Client: A lone tyrosine sits among the mostly charged and aliphatic side chains of this site on 2-amino-4-hydroxy-6-hydroxymethyldihydropteridine pyrophosphokinase from Acidobacteriota. My design is a 90-residue minibinder.

Target: MGLAAIALGSNLPSQFGDRADNLHEAIRRLRGYGEVEAVSSFHDTEPVGYTDQPRFLNGALLLKTALSPLELMRVLLAIEQEMGRERVIAKGPRVIDLDLLFYGNHVSNTLELTLPHPEMQNRRFVLEPLTEIAADWVHPVLGISVGEMLRRLGQ

Starting binder: MNYRLVFNGYFDEDDDEYQFPFLLFFRDEDDEDGLDLAIVEITRKPDGSYEEELFFFFDGDDEELEERKRELVESLLDEFRERAEEYLRQ

Here is the predicted structure of the unmutated complex.
């Protein structure tokens, strides 16, 4: 069993409803792959990268799972594909985004899996919701907590 | 054909149903990290009936191998239903 931190994002409606309904649907599906230990509030944020797109709703959750880190990554992709069906623009609008942030203290730098997430320390829209549920989680490479990462990003 | 089977079950209060996702992570000689994934969702409906839905997430590089993987998964459906029934009897 391992404990994973996962980021969620949505900036399009879908057959499931609005952005919040998409996040709730993703969380529902994740219950099939482990125990959801915590869910953050959802934060309305401006898009990063391709800025000509709707605003995101972002959250974070903690999942206790028997899946390995790579298996969990593959499942997250499968959920994205099933909920979203098509992606028109890289980093463009999404029914759902699911990113693996942490898996315990696991560190991986392979092409298939980079863990912890390589950009999380630079993303306020990740760190704000994650801090609500995992502020004291220490990044195994950077050696600082999620809360400290957020404080540093604000300055 | 080698695969790792992961099984879980949960109750969906919104639809009043039990859900049992069975995941097959294929570990062929050429697929070291188990990137090919099949998901079999077994659903126990409120009336006691079962439904099954299959999802395949394959790379698409070898159609004959992918067909064999699909056939294997389909051959396991009765076993998966029995495991879901056993789960519910506990």
């Amino acid at each position: 069993m391992g404990l994973a931190a996962i980021a969620l994002g949505s900036n399009l409606p879908s057959q499931f409803g609005d952005r919040a309904d998409n996040l709730h649907e993703a969380i529902r599906r994740l219950r099939g792959y482990g125990e959801v230990e915590a869910v953050s509030s959802f934060h309305d944020t401006e898009p990063v990268g391709y800025t000509d797109q709707p605003r995101f709703l972002n959250g974070a959750l903690l999942l206790k799972t028997a899946l390995s880190p790579l298996e969990l990554m593959r499942v997250l992709l499968a959920i994205e594909q099933e909920m979203g069906r098509e992606r028109v623009i890289a980093k463009g609008p999404r029914v759902i985004d699911l990113d693996l942030l942490f898996y315990g203290n696991h560190v991986s730098n392979t092409l298939e899996l980079t863990l912890p997430h390589p950009e999380m320390q630079n993303r306020r829209f990740v760190l704000e919701p994650l801090t609500e549920i995992a502020a004291d989680w220490v990044h195994p490479v950077l050696g600082i907590s999620v809360g400290e990462m957020l404080r540093r990003l604000g300055q | 054909m080698n695969y790792r089977l992961v099984f879980n079950g949960y109750f969906d209060e919104d639809d009043d149903e039990y859900q049992f996702p069975f995941l097959l992570f294929f570990r062929d000689e050429d697929d070291e990290d188990g990137l090919d994934l099949a998901i079999v969702e077994i659903t126990r409906k409120p009336d006691g009936s079962y439904e099954e839905e299959l999802f395949f997430f394959f790379d698409g590089d070898d159609e004959e191998l992918e067909e064999r993987k699909r056939e294997l998964v389909e051959s396991l459906l009765d076993e998966f239903r029995e495991r879901a029934e056993e789960y519910l009897r506990q």

Consultant: All structures and outcomes here are computed predictions, with no binding measurements behind them. The binder lays four strands against a mostly helical surface, covering the target's Gly32 and Tyr33 and its stretch from Leu67 to Glu82. Each candidate is built on the best design so far, the incumbent, and compared with it.

Client: Does the F55E variant gain or lose affinity?

Consultant: Neither; predicted affinity is about unchanged, so the starting design stays. On the binder's fourth strand, Phe55 rests against target Glu82, and glutamate puts a like charge there instead. The salt bridge from binder Asp12 to target Arg28 also disappears. The contacts don't explain why this costs so little.

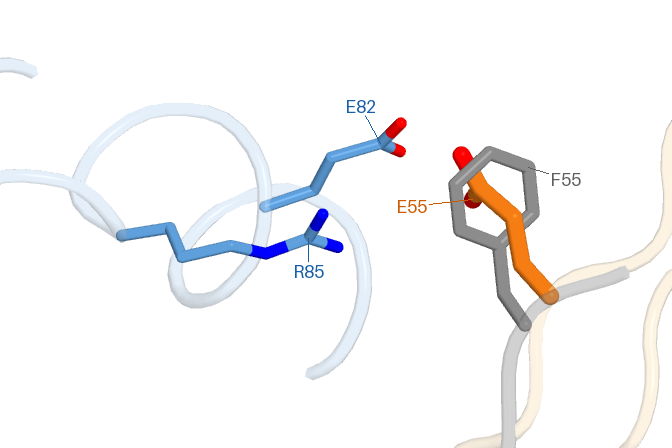
F55E near target Glu82 and Arg85, with the old side chain gray, the new one orange and target residues blue. Only one of the repeated predictions is pictured each time, with dashes for its possible hydrogen bonds; a bond that most other predictions lack is treated as absent in the text.

Client: If R4M and F55R went in, would the complex be more or less stable?

Consultant: Far less stable, by prediction, so neither is kept. Binder Arg4, on the first strand, has a salt bridge to target Glu71 that methionine cannot make, and Phe55 touches target Glu82. The candidate cannot be placed reliably, leaving its contacts and each substitution's share unknown.

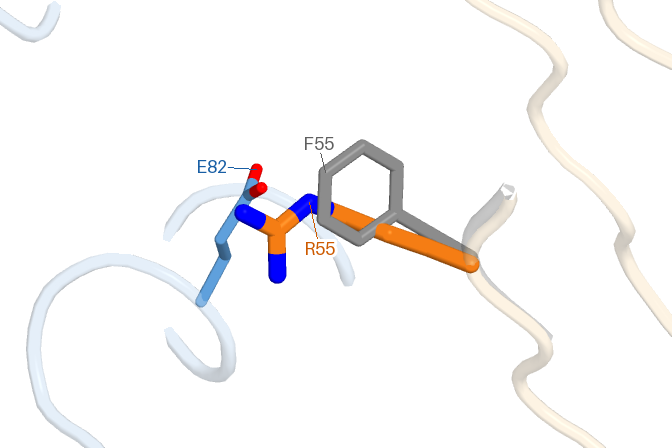
F55R near target Glu82, with the variant laid onto the earlier design's pose.

Client: What does P21N do to the strength of the complex?

Consultant: It is predicted to strengthen it, making this the incumbent. Pro21, on the binder's second strand, lies against target Gly32 and Tyr33. Asparagine instead hydrogen bonds to the Gly32 backbone. That bond may help, as may removing proline, which generally suits strands poorly.

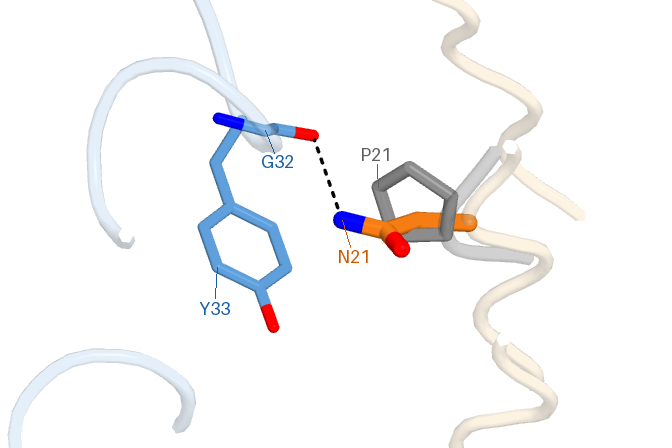
P21N beside target Gly32 and Tyr33.

Client: Suppose L35A and L37F go in. What happens to binding?

Consultant: Modelled binding stays put, as does the incumbent. On the binder's third strand, Leu35 touches target Leu70, Glu71 and Arg74, whereas alanine only grazes Arg74. Position 37 trades target Val75 for Arg74. The larger ring may offset the smaller neighbour.

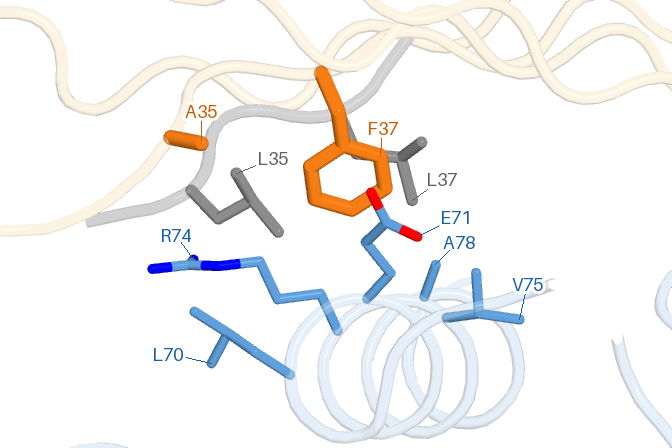
L35A and L37F with target Leu70, Glu71, Arg74, Val75 and Ala78.

Client: What consequence does N21F have for binding?

Consultant: Predicted binding becomes weaker, so the binder keeps Asn21. Phenylalanine lies against target Gly32 and Tyr33 but gives up the hydrogen bond to the Gly32 backbone. Packing by this bulky ring apparently fails to repay the loss.

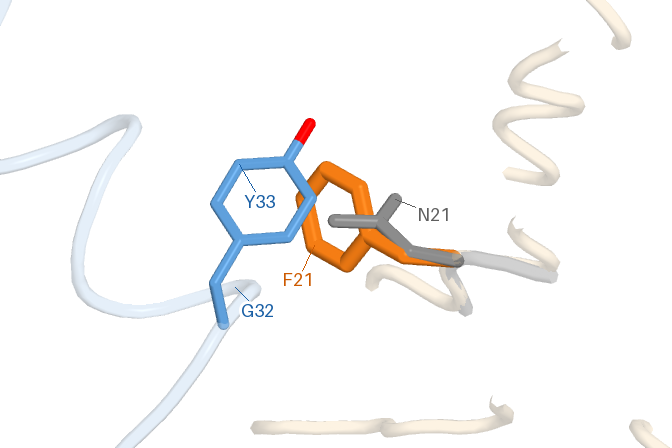
N21F beside target Gly32 and Tyr33.

Client: Is D15L with F57Y predicted to strengthen or weaken binding?

Consultant: Predicted to strengthen it, and both carry forward. On the binder's fourth strand, Tyr57 retains phenylalanine's contacts with target Ala78 and Glu82, adding a hydrogen bond to Glu82 and a backbone one to Arg74. Binder loop position 15 has no lasting contact either way. The new hydroxyl is a plausible contributor, but neither substitution is tested alone.

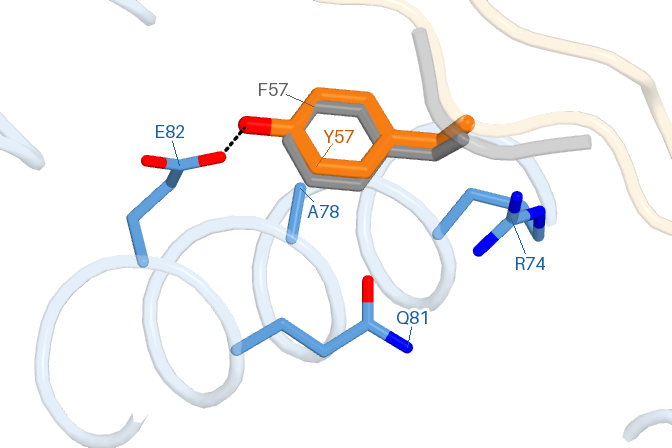
F57Y with target Arg74, Ala78, Gln81 and Glu82.

Client: Tell me whether F55R alone gains or loses affinity.

Consultant: It gains predicted affinity and joins the incumbent. Arginine preserves phenylalanine's contact with target Glu82, adds a salt bridge to it, and hydrogen bonds to target Tyr33. These added polar bonds probably explain the gain. That casts suspicion on R4M in the earlier pair, although the background differs.

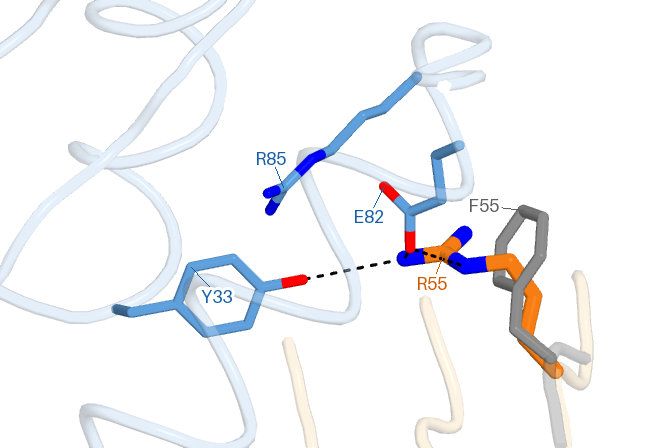
F55R with target Tyr33, Glu82 and Arg85.

Client: With L35V and L37P, would the complex be more or less stable?

Consultant: Less stable in the model, so both leucines stay. Binder position 35 loses target Glu71, and position 37 loses target Val75. Binder Arg55 and Tyr57 each drop a hydrogen bond too. Shorter side chains at both positions probably cover the helix less well, and proline may distort the strand.

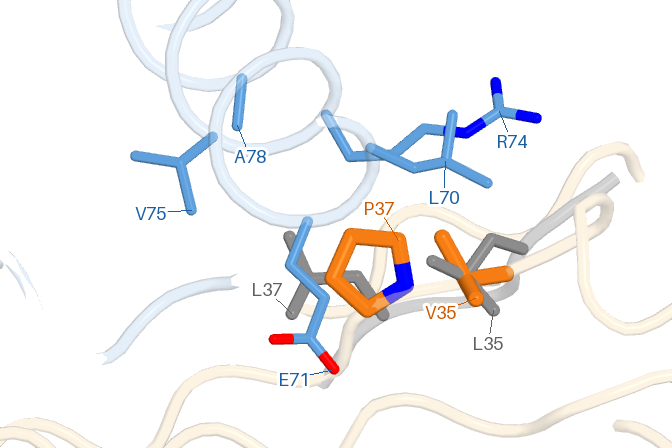
L35V and L37P with target Leu70, Glu71, Arg74, Val75 and Ala78.

Client: What do L23V and L35M do to the strength of the complex?

Consultant: Nothing notable is predicted, and the incumbent stands. On the binder's second strand, Val23 keeps target Tyr33 but no longer reaches Leu67. Binder Met35 retains target Leu70, Glu71 and the backbone bond to Arg74, though it stops packing against Arg74. These conservative hydrophobic exchanges seem tolerated.

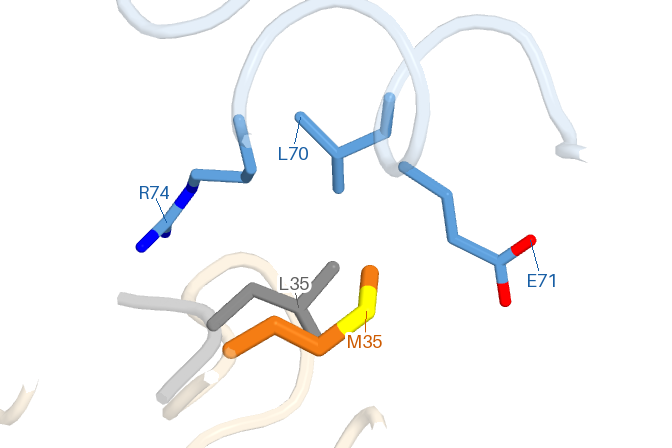
L35M with target Leu70, Glu71 and Arg74.

Client: What happens to binding if Q19F is introduced?

Consultant: It is expected to stay put, so the substitution is dropped. Neither glutamine nor phenylalanine at this second-strand position touches the target consistently, so the added hydrophobic surface presumably goes unused.

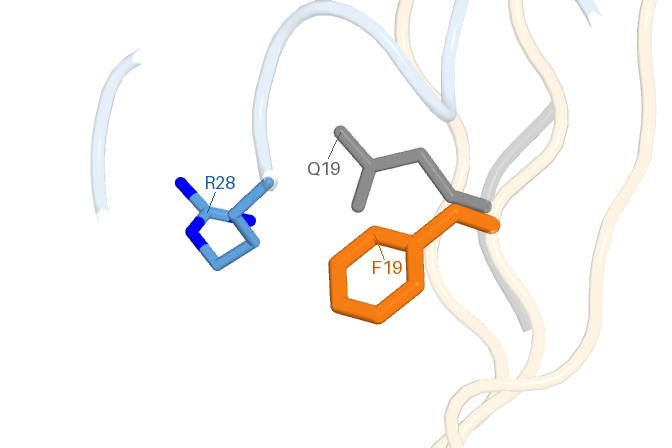
Q19F with target Arg28.

Client: What consequence do V6P and L37G have?

Consultant: Computed binding becomes much weaker, and both are discarded. In the incumbent, Val6 on the first strand rests on target Leu67, while binder Leu37 covers target Arg74 and Val75. No dependable placement emerges for the candidate. Proline cannot donate a backbone hydrogen bond and glycine has no side chain to bury, so the pair may undermine both the sheet and its hydrophobic face.

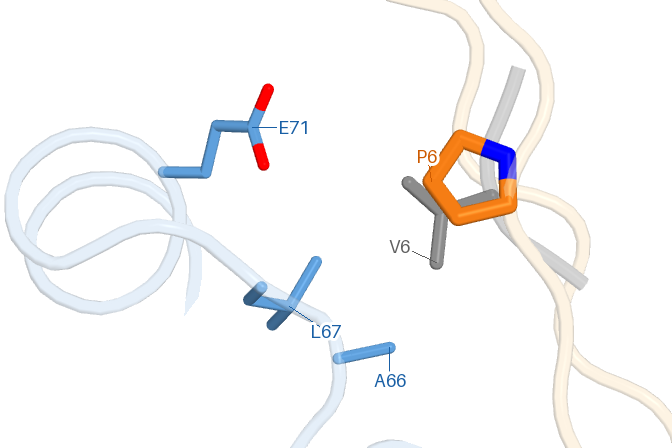
V6P near target Ala66, Leu67 and Glu71, with the variant laid onto the earlier design's pose.

Client: Are N21L and R27Y together predicted to strengthen or weaken binding?

Consultant: Predicted to strengthen it, giving a new incumbent. Binder Leu21 surrenders the hydrogen bond to target Gly32 but nestles against Gly32 and Tyr33, perhaps fitting better than the bulkier phenylalanine. In a binder loop, Arg27 has no stable partner in the preceding design, whereas Tyr27 touches target Glu71 and hydrogen bonds to it. Binder Leu15 also now meets target Arg28, while binder Arg55 loses its bond to target Tyr33. The credit cannot be divided, but asparagine's bond appears dispensable in this combination.

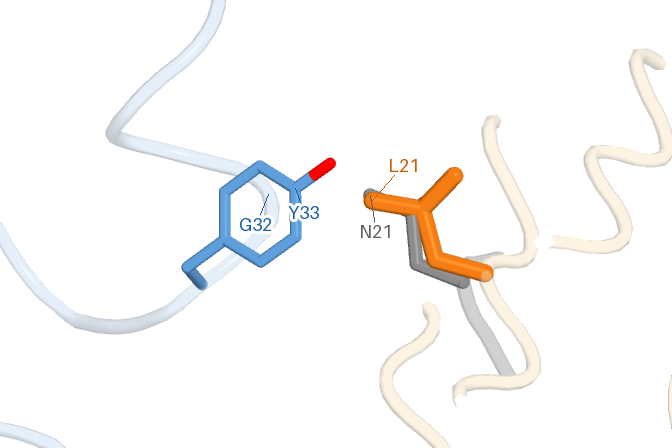
N21L beside target Gly32 and Tyr33.

Client: Does a candidate with L54V and D59L gain or lose affinity?

Consultant: It loses a great deal of predicted affinity and is set aside. Position 54, on the binder's fourth strand, has no persistent target contact with either side chain. In the following loop, Asp59 only brushes target Arg74, while leucine settles against it. Elsewhere, binder Asp12 and Leu15 stop packing against target Arg28, and binder Tyr57 against target Arg74. Removing a negative charge near an arginine may hurt, and valine may alter the binder's own packing, but the contacts hardly account for so large a loss.

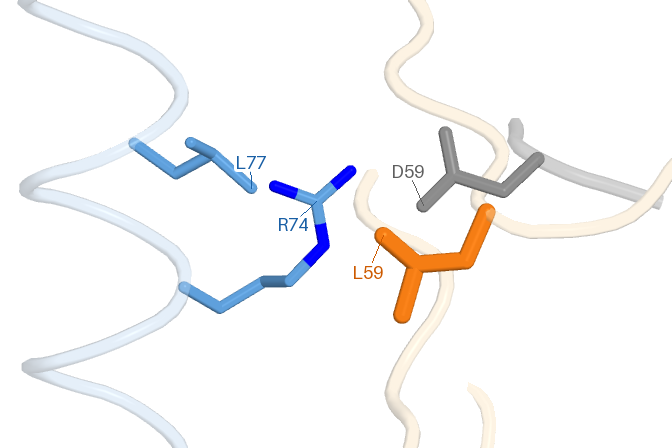
D59L with target Arg74 and Leu77.

Client: If R55Y went into the binder, would the complex be more or less stable?

Consultant: Less stable, as modelled, so the binder retains Arg55. Tyrosine still lies against target Glu82 but cannot form the salt bridge. Since this is a single substitution and the packing survives, it suggests that the charge pair is what gives arginine its advantage over an aromatic ring here.

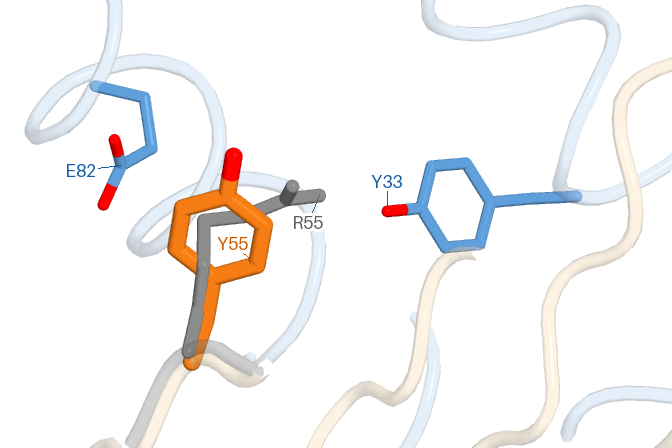
R55Y with target Tyr33 and Glu82.

Client: What does R4A do to the strength of the complex?

Consultant: It is predicted to weaken it greatly, leaving the incumbent in place. Binder Arg4 leans on target Glu71, forms a salt bridge with it and hydrogen bonds to the backbone of target Ala66. Alanine does none of this and merely skims target Arg74. The whole binder shifts: its Val6 moves from target Leu67 to Glu71, and its Asn8 loses a hydrogen bond to the target's Gly32 backbone. The arginine probably anchors the sheet in position, which also fits the outcome of the pair containing R4M.

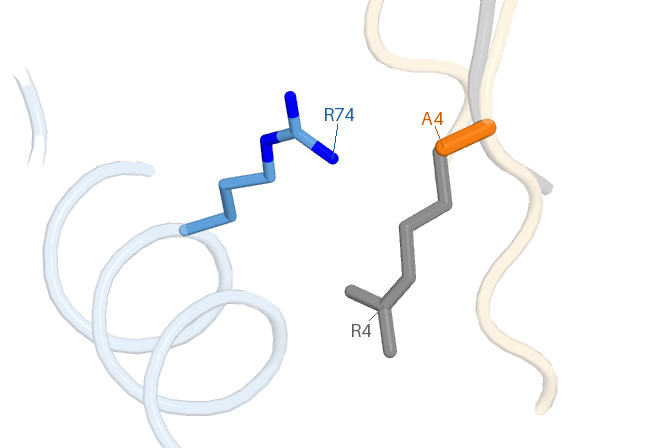
R4A near target Arg74, with the old binder laid onto the new pose.

Client: Suppose D16G and D59L are introduced. What happens to binding?

Consultant: Predicted binding decreases, and neither carries forward. Position 16, on the binder's second strand, makes no regular target contact before or after. Binder Leu59 again presses on target Arg74, which aspartate scarcely reaches. Binder Asp12 and Leu15 again lose their packing with target Arg28, and binder Arg55 loses its packing with target Glu82. Both candidates containing D59L fare worse, which makes it suspect, though it is never tried alone.

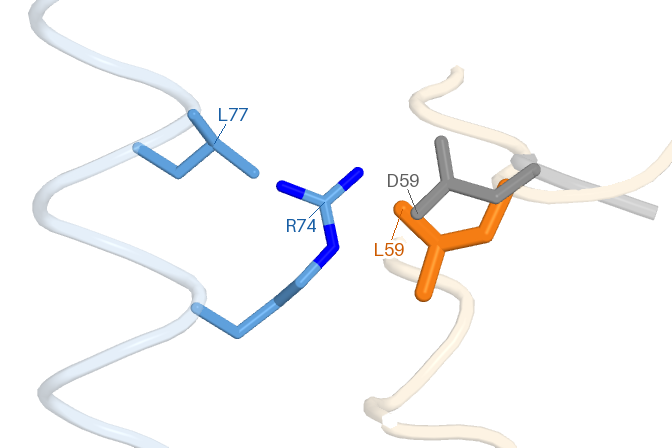
D59L with target Arg74 and Leu77.

Client: What consequence do L21T and R55H have for binding?

Consultant: Modelled binding becomes far weaker, so the incumbent holds. Binder Thr21 keeps target Tyr33 but loses leucine's contact with Gly32. Binder His55 hardly reaches target Glu82, and the salt bridge is gone. Packing against target Arg28 and Gln81 is lost as well. Histidine is shorter than arginine and usually uncharged, so it is probably a poor partner for the glutamate, but either substitution could contribute.

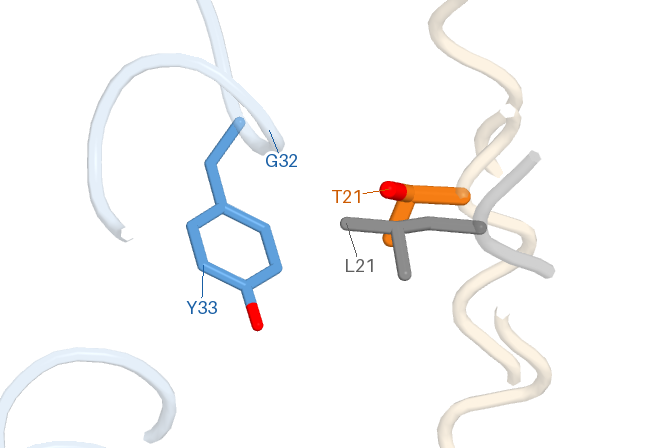
L21T beside target Gly32 and Tyr33.

Client: Is the G34P variant predicted to strengthen or weaken binding?

Consultant: Predicted to weaken it, so glycine stays. The binder's Gly34, in the loop just before the third strand, has a glancing contact with target Glu112, and proline has no consistent contact at all. So small a difference explains little. The loop may need a backbone shape that glycine allows and proline does not.

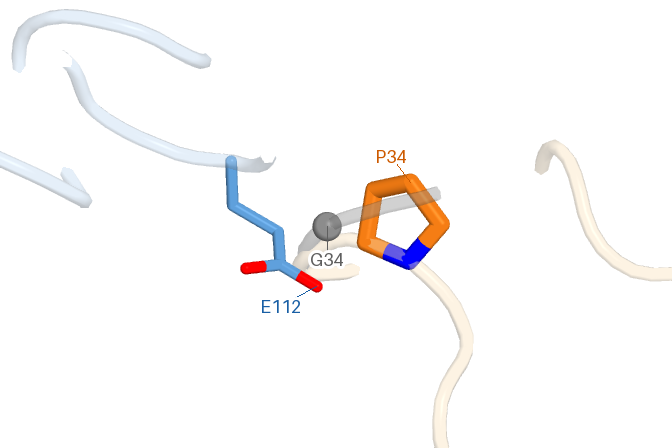
G34P with target Glu112.

Client: Which design comes out best overall?

Consultant: The one carrying D15L, P21L, R27Y, F55R and F57Y. It is predicted to bind far better than the starting design, and its interface is modelled with confidence.

Final binder: MNYRLVFNGYFDEDLDEYQFLFLLFFYDEDDEDGLDLAIVEITRKPDGSYEEELRFYFDGDDEELEERKRELVESLLDEFRERAEEYLRQ

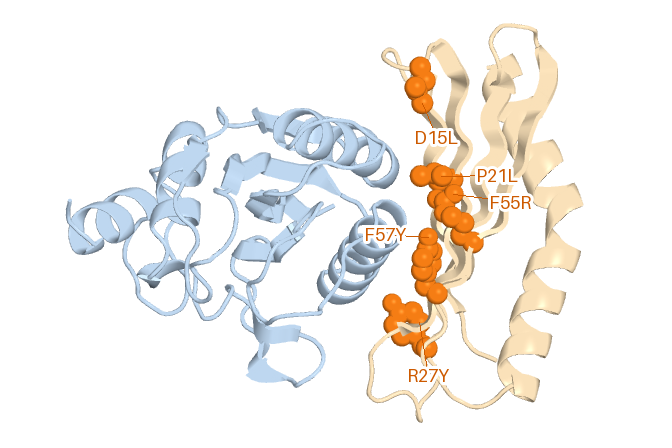
The final complex, with the target pale blue, the binder pale orange and side chains that differ from the start as orange spheres.

Client: So what does this target want from a binder?

Consultant: The predictions favor a sheet with a hydrophobic middle and polar partners for two target glutamates. Each glutamate gets an arginine and a tyrosine: binder Arg4 and Tyr27 meet target Glu71, and binder Arg55 and Tyr57 meet target Glu82. Single substitutions support both arginines, whereas each tyrosine arrives as part of a pair.

Between them, binder Val6, Phe25, Leu35 and Leu37 cover target Leu67, Leu70, Arg74 and Val75, while binder Leu21 and Leu23 lie against target Tyr33. Some hydrophobic exchanges at positions 23, 35 and 37 are tolerated. Position 21 seems to suit a medium-sized side chain, leucine or asparagine, better than phenylalanine. Nearby, binder Asn8 hydrogen bonds to the target's Gly32 backbone, and binder Asp12 and Leu15 engage target Arg28.

The predictions argue against replacing either arginine, putting proline or glycine into the contacting strands, or stiffening the binder's loop at Gly34. More tentatively, they favor keeping binder Asp59 near target Arg74 over leucine, even though leucine makes closer contact.